A binder for this clan AA aspartic protease from bacteria has to hold on to a surface made mostly of β-strands, where greasy side chains lie among charged ones. The chemical problem is to cover the hydrocarbon without leaving a charge or a backbone polar group cut off from water and unpaired. Our binder is a nanobody. All structures and changes in binding described here come from a computational model, and none has been observed in an experiment.

Target sequence: MFLKGHITEDLEPILNDLFILGKSGSKLPLHAILDTGFNGELALPMKLKSSSQLSPLGVKSFELANGQIVQQEIFLATLLIDKKRFPVEATLTHSTTALIGMELIRNRVSIFNLKTNKISVR

Starting nanobody: QVQLQESGGGLVQPGGSLRLSCAASGSTSSIEFMGWYRQVPGKERELVATIRSNGSMYFADSARGRFTISRGNAKNTVYLQMNNLKPEDTAVYYCWSIPAILEEGPTWGQGTQVTVSS

Computed backbone of the complex, before any changes:
């Protein structure tokens, strides 16, 4: 079992027991949605930037709804999942909710069970 | 254990090109990220470019459009092609790597000097 989670009454798929590695080796809990519409690995809330152990990887360009091209910083971060440390690429979000995306789970089987309101990734 | 050895540094005029190589040996099947930092004496190391095991490539803003990164297919070697070099690219260039499941910090090479001067 790689990841476990639950589905809220608002149909949000929330992951359980997910942490990001903090500065000085602490572990910081993540409130995270498993988001099949997000193709990356991690979108990290901006409020956690200064406390997280991040290394810059580079920048990506993306297009805003008004057609402007902007660049966004990409970081190397470390997810803690079942006491193992997984280096991942992270972008920043202004939301208080983190996103876990398709790239993190691409070689795994994911089950969204809306009868039991449970999520598992194997 | 992974060992990293850089090569390809040297002296070049502004506007010139160099190709750096980083050969990895040892337990290389676990490498997830591999790439290059650079350091000017008295300053912190600065990320330059990274390639991931899935083929994703990442560049610092200062390198975008001028540098490319690639990996040898049957080899655990990563190349940094540096074009249109400027005096501010003068630094020691370090290869580095990180495994898919991190237990200790990154692995670093010994560095190769790149000097861009008339």
């Amino acid at each position: 079992m790689f990841l476990k989670g639950h589905i809220t009454e608002d149909l949000e798929p929330i992951l359980n027991d997910l942490f990001i590695l903090g500065k000085s080796g602490s572990k910081l809990p993540l409130h995270a949605i498993l988001d099949t519409g997000f193709n990356g690995e991690l979108a990290l809330p901006m409020k956690l930037k200064s406390s997280s152990q991040l290394s810059p990887l580079g920048v990506k360009s993306f297009e805003l709804a008004n057609g402007q091209i902007v660049q966004q910083e990409i970081f190397l971060a470390t997810l803690l999942i079942d006491k193992k440390r997984f280096p991942v690429e992270a972008t920043l979000t202004h939301s208080t909710t983190a996103l876990i995306g398709m790239e993190l789970i691409r070689n795994r089987v994911s089950i969204f069970n809306l009868k039991t309101n449970k999520i598992s990734v194997r | 254990q992974v060992q990293l050895q850089e090569s390809g540094g040297g002296l070049v005029q502004p506007g010139g090109s160099l190709r750096l190589s980083c050969a990895a040996s040892g337990s290389t099947s676990s490498i997830e990220f591999m790439g290059w930092y650079r350091q000017v004496p008295g300053k912190e190391r600065e990320l330059v470019a990274t390639i991931r095991s899935n083929g994703s490539m990442y560049f610092a803003d200062s390198a975008r459009g001028r540098f490319t990164i690639s990996r040898g297919n049957a080899k655990n070697t990563v190349y940094l092609q540096m074009n249109n070099l400027k005096p501010e690219d003068t630094a020691v260039y370090y290869c580095w790597s990180i495994p898919a499941i991190l237990e200790e910090g990154p692995t670093w090479g010994q560095g190769t000097q790149v000097t861009v001067s008339s």

Numbering runs sequentially along each chain and follows no antibody scheme. Every swap is in the binder, and each mutant is built on and compared with the reference, the best design so far. At the outset, the binder's CDR2 covers target Leu57 and reaches the acids Glu41 and Glu89, while CDR1 and CDR3 gather around target Leu76, Phe86 and Pro87.

We begin with Tyr58Phe and Phe59Trp in CDR2 and Ile98Pro in CDR3. Tyr58 rests on target Leu57, Ile74 and Glu89, hydrogen bonding to the last; Phe59 grazes target residues 57 to 59; Ile98 lies against target Pro87. If the binder takes on these swaps, its engagement will likely be severely impaired. Trp59 gains a backbone hydrogen bond with target Val59, but Pro98 turns to target Leu76, and binder Phe33, Trp96 and Ile101 each lose a hydrophobic partner. Proline may distort CDR3.

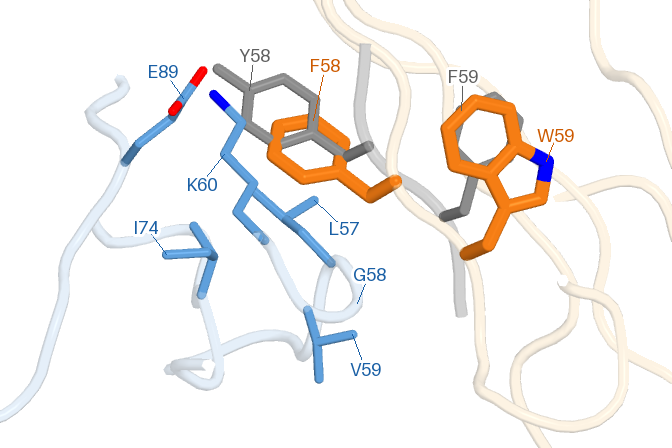
Tyr58Phe and Phe59Trp near target Leu57, Val59 and Glu89, with old side chains gray, new ones orange and target residues blue. The close-ups each come from a single predicted structure, whose polar contacts are dashed; the text counts only contacts that most of the models share.

Next come Phe33Tyr, Ile98Val, Glu103Asp and Pro106Lys. In CDR1, Phe33 covers target Leu76 and Pro87. Ile98 shares that proline, binder Glu103 brushes target Arg85, and Pro106 has no lasting partner. Adding these swaps should make binding much weaker. Tyr33 and Lys106 hydrogen bond to target Glu89 and Ser55, respectively, but Tyr33 leaves Pro87 and binder Tyr58 leaves target Ile74. The new polar bonds may not repay the disturbed packing.

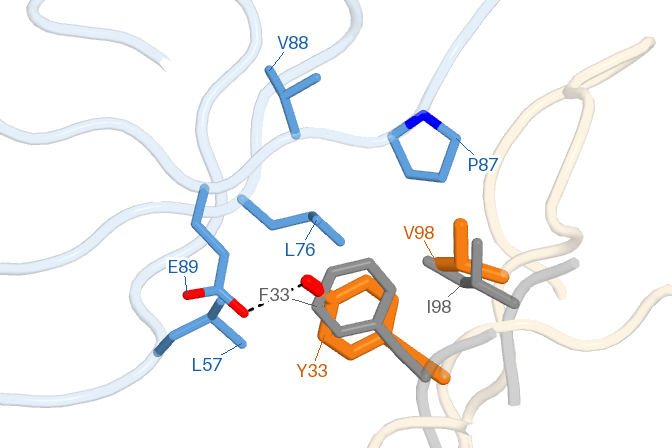
Phe33Tyr and Ile98Val near target Leu76, Pro87 and Glu89.

Now take Phe33Tyr, Glu103Asp and Pro106Lys with Ile98 left alone, so that the main contacts at stake are those of Phe33 with target Leu76 and Pro87. The model suggests that affinity ends up far lower than before. Tyr33 keeps both partners and bonds to target Glu89, yet binder Tyr58 and Trp96 lose target Ile74 and Leu76, respectively. The previous loss therefore did not require Val98, though the remaining swaps cannot be separated.

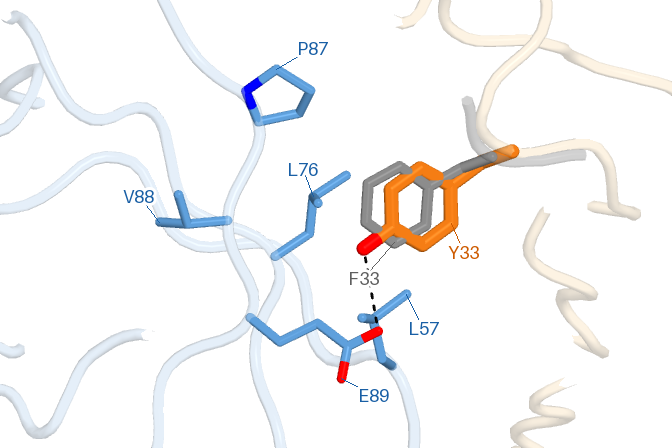
Phe33Tyr beside target Leu76, Pro87 and Glu89.

Another mutant combines Phe33Leu, Thr50Met, Phe59Trp and Pro99Ile. Phe33 sits on target Leu76 and Pro87, and Thr50 on target Leu57, while Phe59 and Pro99 only skim the surface. Engagement will likely be greatly impaired. The model cannot place this binder reliably, so there are no new contacts to explain the loss.

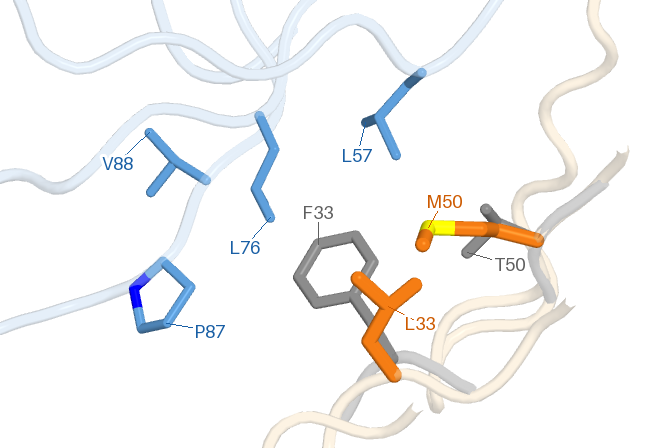
Phe33Leu and Thr50Met, laid onto the earlier design's pose, near target Leu57, Leu76 and Pro87.

Consider Phe33Leu, Tyr58Phe, Phe59Trp and Leu102Val. These alter the ring over target Leu76 and Pro87, the tyrosine bonded to target Glu89, its lightly engaged neighbor, and a CDR3 leucine that touches target Pro87 and pairs backbones with target Arg85. Together they should weaken binding sharply. Again no trustworthy arrangement emerges. Leu33 and Trp59 recur from the preceding mutant, which makes them suspects without proving either responsible.

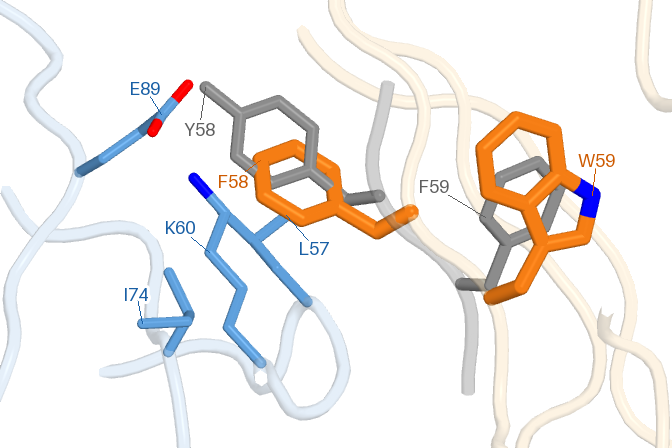
Tyr58Phe and Phe59Trp near target Leu57, Ile74 and Glu89.

The following mutant carries Leu102Val and Glu103Gln. Leu102 holds the backbone of target Arg85 and leans on target Pro87, while binder Glu103 is at the fringe of Arg85. The model suggests that this pair leaves affinity higher than before, and the mutant becomes the reference. Val102 keeps the backbone bond without the proline contact, Gln103 stays peripheral, and binder Glu32 now meets target Pro87. Valine favors an extended backbone and may steady the pairing, though neither swap is tested alone.

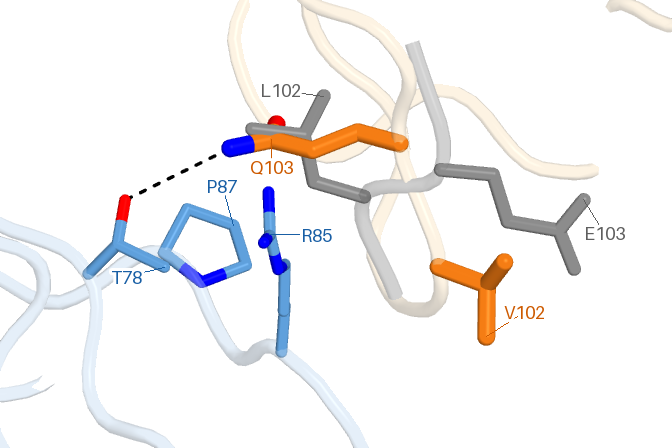
Leu102Val and Glu103Gln near target Thr78, Arg85 and Pro87.

Thr50Leu and Tyr58Trp both enlarge CDR2 side chains. Thr50 contacts target Leu57, and Tyr58 now spans target Leu57, Lys60, Ile74 and Glu89. With these swaps, engagement will likely be badly impaired. Leu50 hardly reaches Leu57, and Trp58 gives up Lys60, Ile74 and the hydrogen bond to Glu89. Larger side chains cover less here, perhaps because their shapes fit poorly.

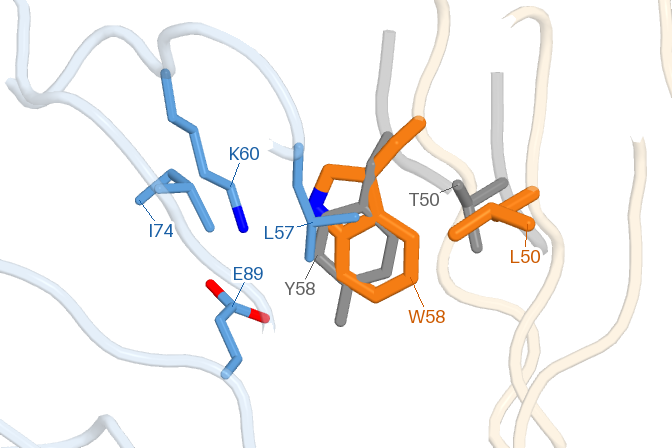
Tyr58Trp and Thr50Leu near target Leu57, Lys60, Ile74 and Glu89.

We turn to Ser56Lys, Tyr58Phe, Ile98Leu and Gln103Glu. Ser56 in CDR2 has no stable partner, Tyr58 hydrogen bonds to target Glu89, Ile98 touches target Pro87, and Gln103 grazes target Arg85. Adding this set should make binding tighter, and all of it passes into the reference, restoring the binder's original Glu103. Lys56 and the existing binder Arg52 both form salt bridges with Glu89. Phe58 still covers target Leu57 and Ile74, and Leu98 keeps Pro87. Positive charge plausibly serves Glu89 well enough to make the tyrosine hydroxyl dispensable.

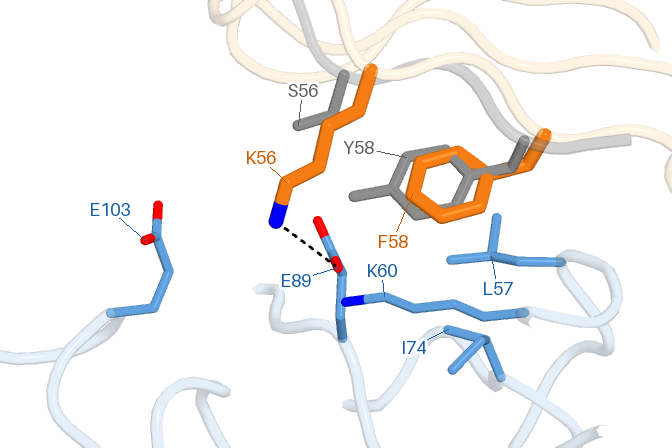
Tyr58Phe and Ser56Lys near target Leu57, Ile74 and Glu89.

Next are Arg52Gly, Phe59Tyr and Ile101Val. Arg52 bridges target Glu41 and Glu89, Phe59 skims target Leu57 and Gly58, and Ile101 in CDR3 lies on target Lys84 and Phe86. The model suggests that affinity falls far below that of the reference. The binder shifts: Gly52 holds nothing, binder Lys56 moves from Glu89 to Glu41, and Val101 makes a backbone hydrogen bond to target Arg85. Removing the arginine probably frees an anchor that one lysine cannot replace.

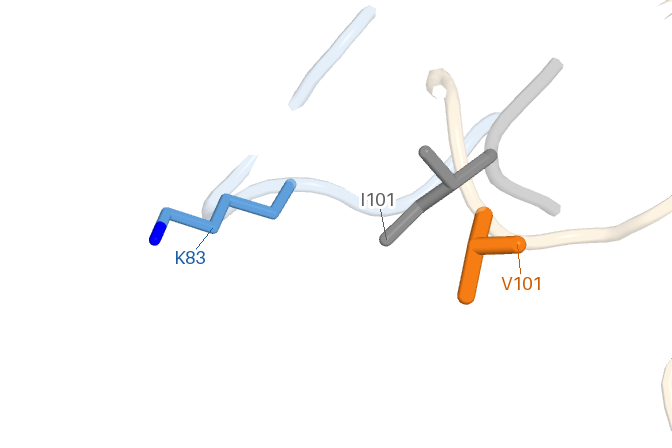
Ile101Val near target Lys83, with the old binder laid onto the new pose.

Now combine Lys56Thr, Phe58Tyr, Phe59Ser and Leu98Thr. Lys56 pairs with target Glu89, Phe58 covers target Leu57, Ile74 and Glu89, Phe59 is marginal, and Leu98 rests on target Pro87. If the binder takes these on, its engagement will likely be much poorer. Thr56 finds no partner, and binder Arg52 also lets go of Glu89. Tyr58 regains its hydrogen bond, but that neutral bond seems a poor substitute for the salt bridges. Thr98 also offers Pro87 less hydrocarbon.

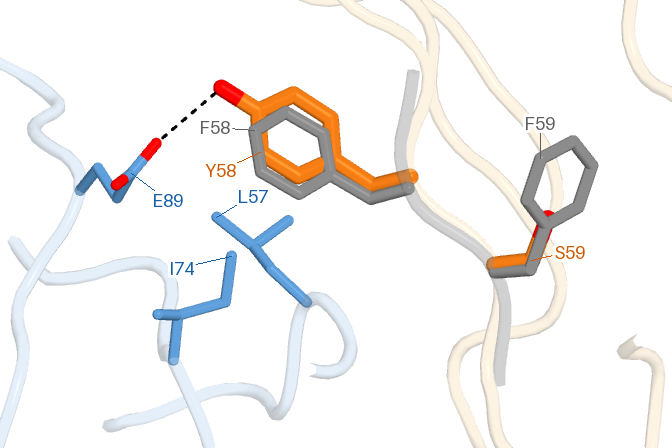
Phe58Tyr and Phe59Ser near target Leu57, Ile74 and Glu89.

Phe33Leu appears next with Leu98Ile and Ala100Leu. Phe33 contacts target Leu76 and Pro87, Leu98 shares Pro87, and Ala100 hovers by target residues 85 to 87. These swaps should make binding far weaker. Leu100 reaches target Lys84 and pairs with the backbone of target Arg85, but the binder moves, Leu33 loses Leu76, and binder Arg52 loses its salt bridges. The ring at binder position 33 may help set the orientation of the whole domain.

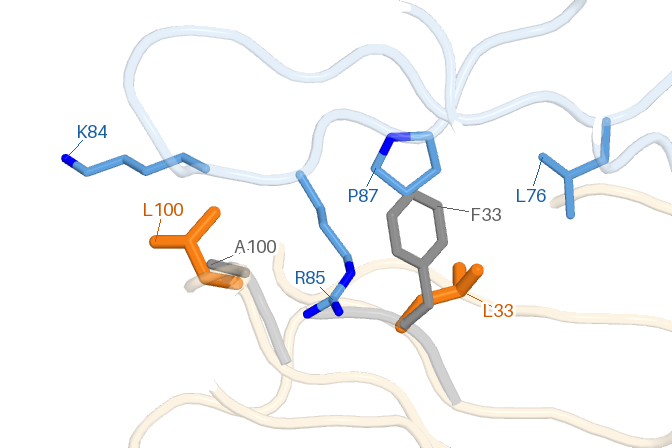
Phe33Leu and Ala100Leu near target Leu76, Lys84, Arg85 and Pro87, with the old binder laid onto the new pose.

Within CDR3, take Pro99Tyr and Ile101Thr. Pro99 only brushes target Pro87, whereas Ile101 sits against target Lys84 and Phe86. The model suggests that affinity drops steeply. Tyr99 adds no real contact, Thr101 keeps only Phe86, and binder Val102 slips off Pro87, which it touches in the current reference. A hydroxyl may sit badly against the hydrocarbon stem of Lys84, and losing the binder's proline may loosen the loop.

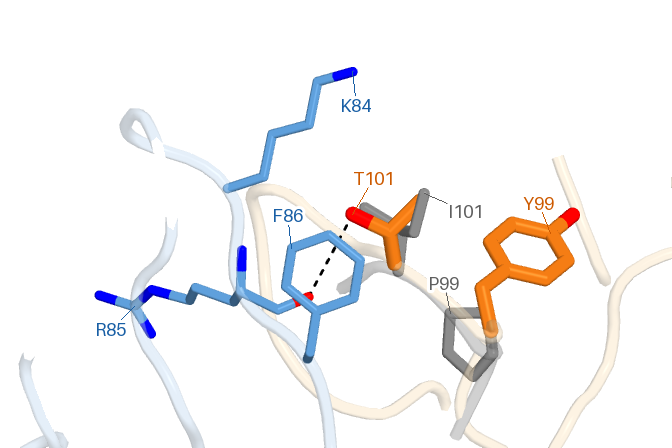
Ile101Thr and Pro99Tyr near target Lys84, Arg85 and Phe86.

Another mutant brings Lys56Asn, Phe59Thr, Ala100Met and Val102Phe. Lys56 is salt bridged to target Glu89, Val102 engages target Pro87 and the Arg85 backbone, and Phe59 and Ala100 make only glancing contact. Engagement will likely be impaired. Phe102 keeps the backbone bond and spreads over target Thr78, Arg85, Phe86 and Pro87, while Asn56 offers Glu89 only a neutral hydrogen bond. The wider coverage may offset part of the cost of the lost charge.

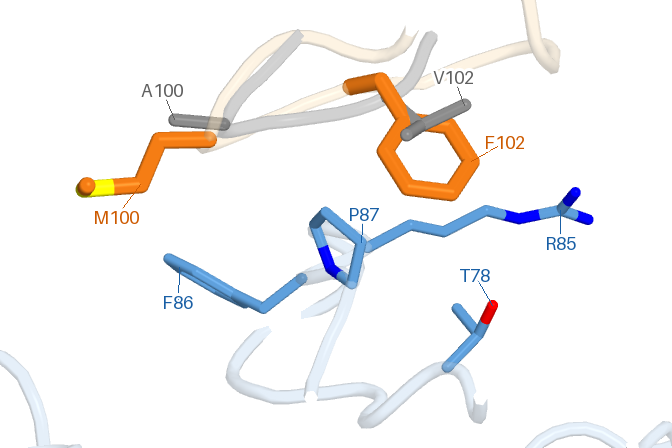
Val102Phe and Ala100Met near target Thr78, Arg85, Phe86 and Pro87.

Phe58Leu and Ile101Ser act on different patches: Phe58 on target Leu57, Ile74 and Glu89, and Ile101 on target Lys84 and Phe86. Adding both should weaken binding greatly. The model settles on no dependable complex, so we can only suppose that shrinking these hydrophobic side chains together removes too much support.

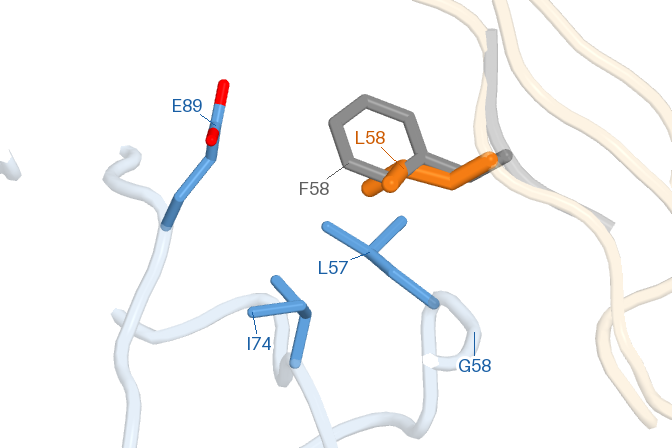
Phe58Leu, laid onto the earlier design's pose, near target Leu57, Ile74 and Glu89.

Now pair Ala100Phe with Ile101Thr. Ala100 skirts target residues 85 to 87, and Ile101 covers target Lys84 and Phe86. The model suggests that affinity is left far lower. Phe100 remains peripheral despite its size, Thr101 again misses Lys84, and binder Val102 trades target Pro87 for Arg85. The repeated pattern points toward threonine as a poor fit, although it always has a companion swap.

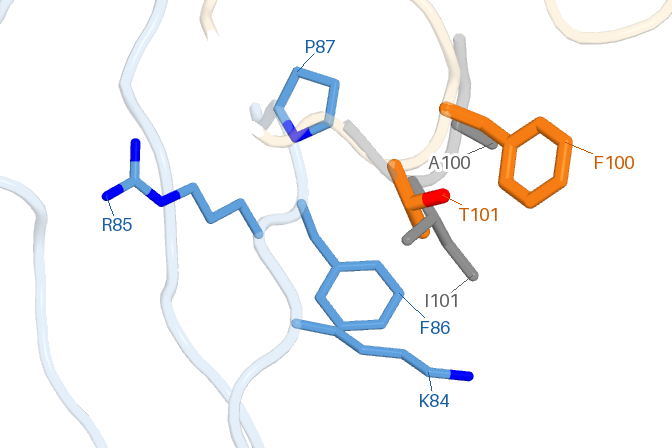
Ile101Thr and Ala100Phe near target Lys84, Phe86 and Pro87.

Consider Leu98Phe, Ala100Lys and Ile101Val. Leu98 touches target Pro87, Ala100 sits at the rim, and Ile101 rests on target Lys84 and Phe86. If the binder takes on these swaps, its engagement will likely be enhanced, so this mutant becomes the reference. Phe98 extends across target Thr78, Arg85 and Pro87, and Lys100 stays at the rim. Val101, shaped like threonine but nonpolar, keeps Lys84 and Phe86, suggesting that its earlier poor showing arose from companion swaps. Framework Tyr37 gains a hydrogen bond to target Ser55, while binder Thr50 and Val102 lose some packing. The broader reach of Phe98 is a plausible source of the gain, but is not isolated.

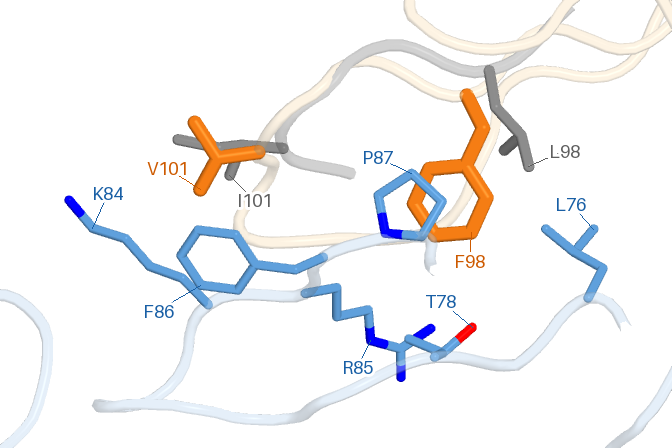
Ile101Val and Leu98Phe near target Thr78, Lys84, Arg85, Phe86 and Pro87.

This design is the best overall, with a confidently modelled interface and predicted binding far stronger than at the start. It carries Ser56Lys, Tyr58Phe, Ile98Phe, Ala100Lys, Ile101Val and Leu102Val.

Final nanobody: QVQLQESGGGLVQPGGSLRLSCAASGSTSSIEFMGWYRQVPGKERELVATIRSNGKMFFADSARGRFTISRGNAKNTVYLQMNNLKPEDTAVYYCWSFPKVVEEGPTWGQGTQVTVSS

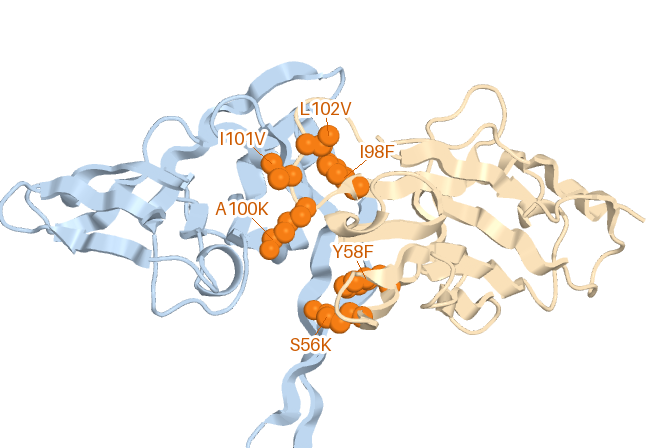
The whole final complex, with the target pale blue, the binder pale orange and side chains that differ from the start as orange spheres.

What does this target want? With the caution that swaps always came in groups, the predictions favor positive charge at binder positions 52 and 56, facing target Glu41 and Glu89. They favor aromatic cover for the hydrophobic strands: binder Phe58 and framework Leu47 on target Leu57, Phe33 and Trp96 on target Leu76, and Phe33 and Phe98 on target Pro87. In CDR3 they favor a nonpolar, branched side chain at 101 against target Lys84 and Phe86, and a valine at 102 whose backbone pairs with target Arg85.

The predictions disfavor mutants that remove either CDR2 positive charge, put a hydroxyl at binder position 101, enlarge Thr50, place leucine or tryptophan at 58, or replace Phe33, Phe59 or Pro99. Added hydrophobic bulk at binder position 100 shows no benefit, and a new hydrogen bond is no promise of improvement when the packing or charge pairing around it gives way.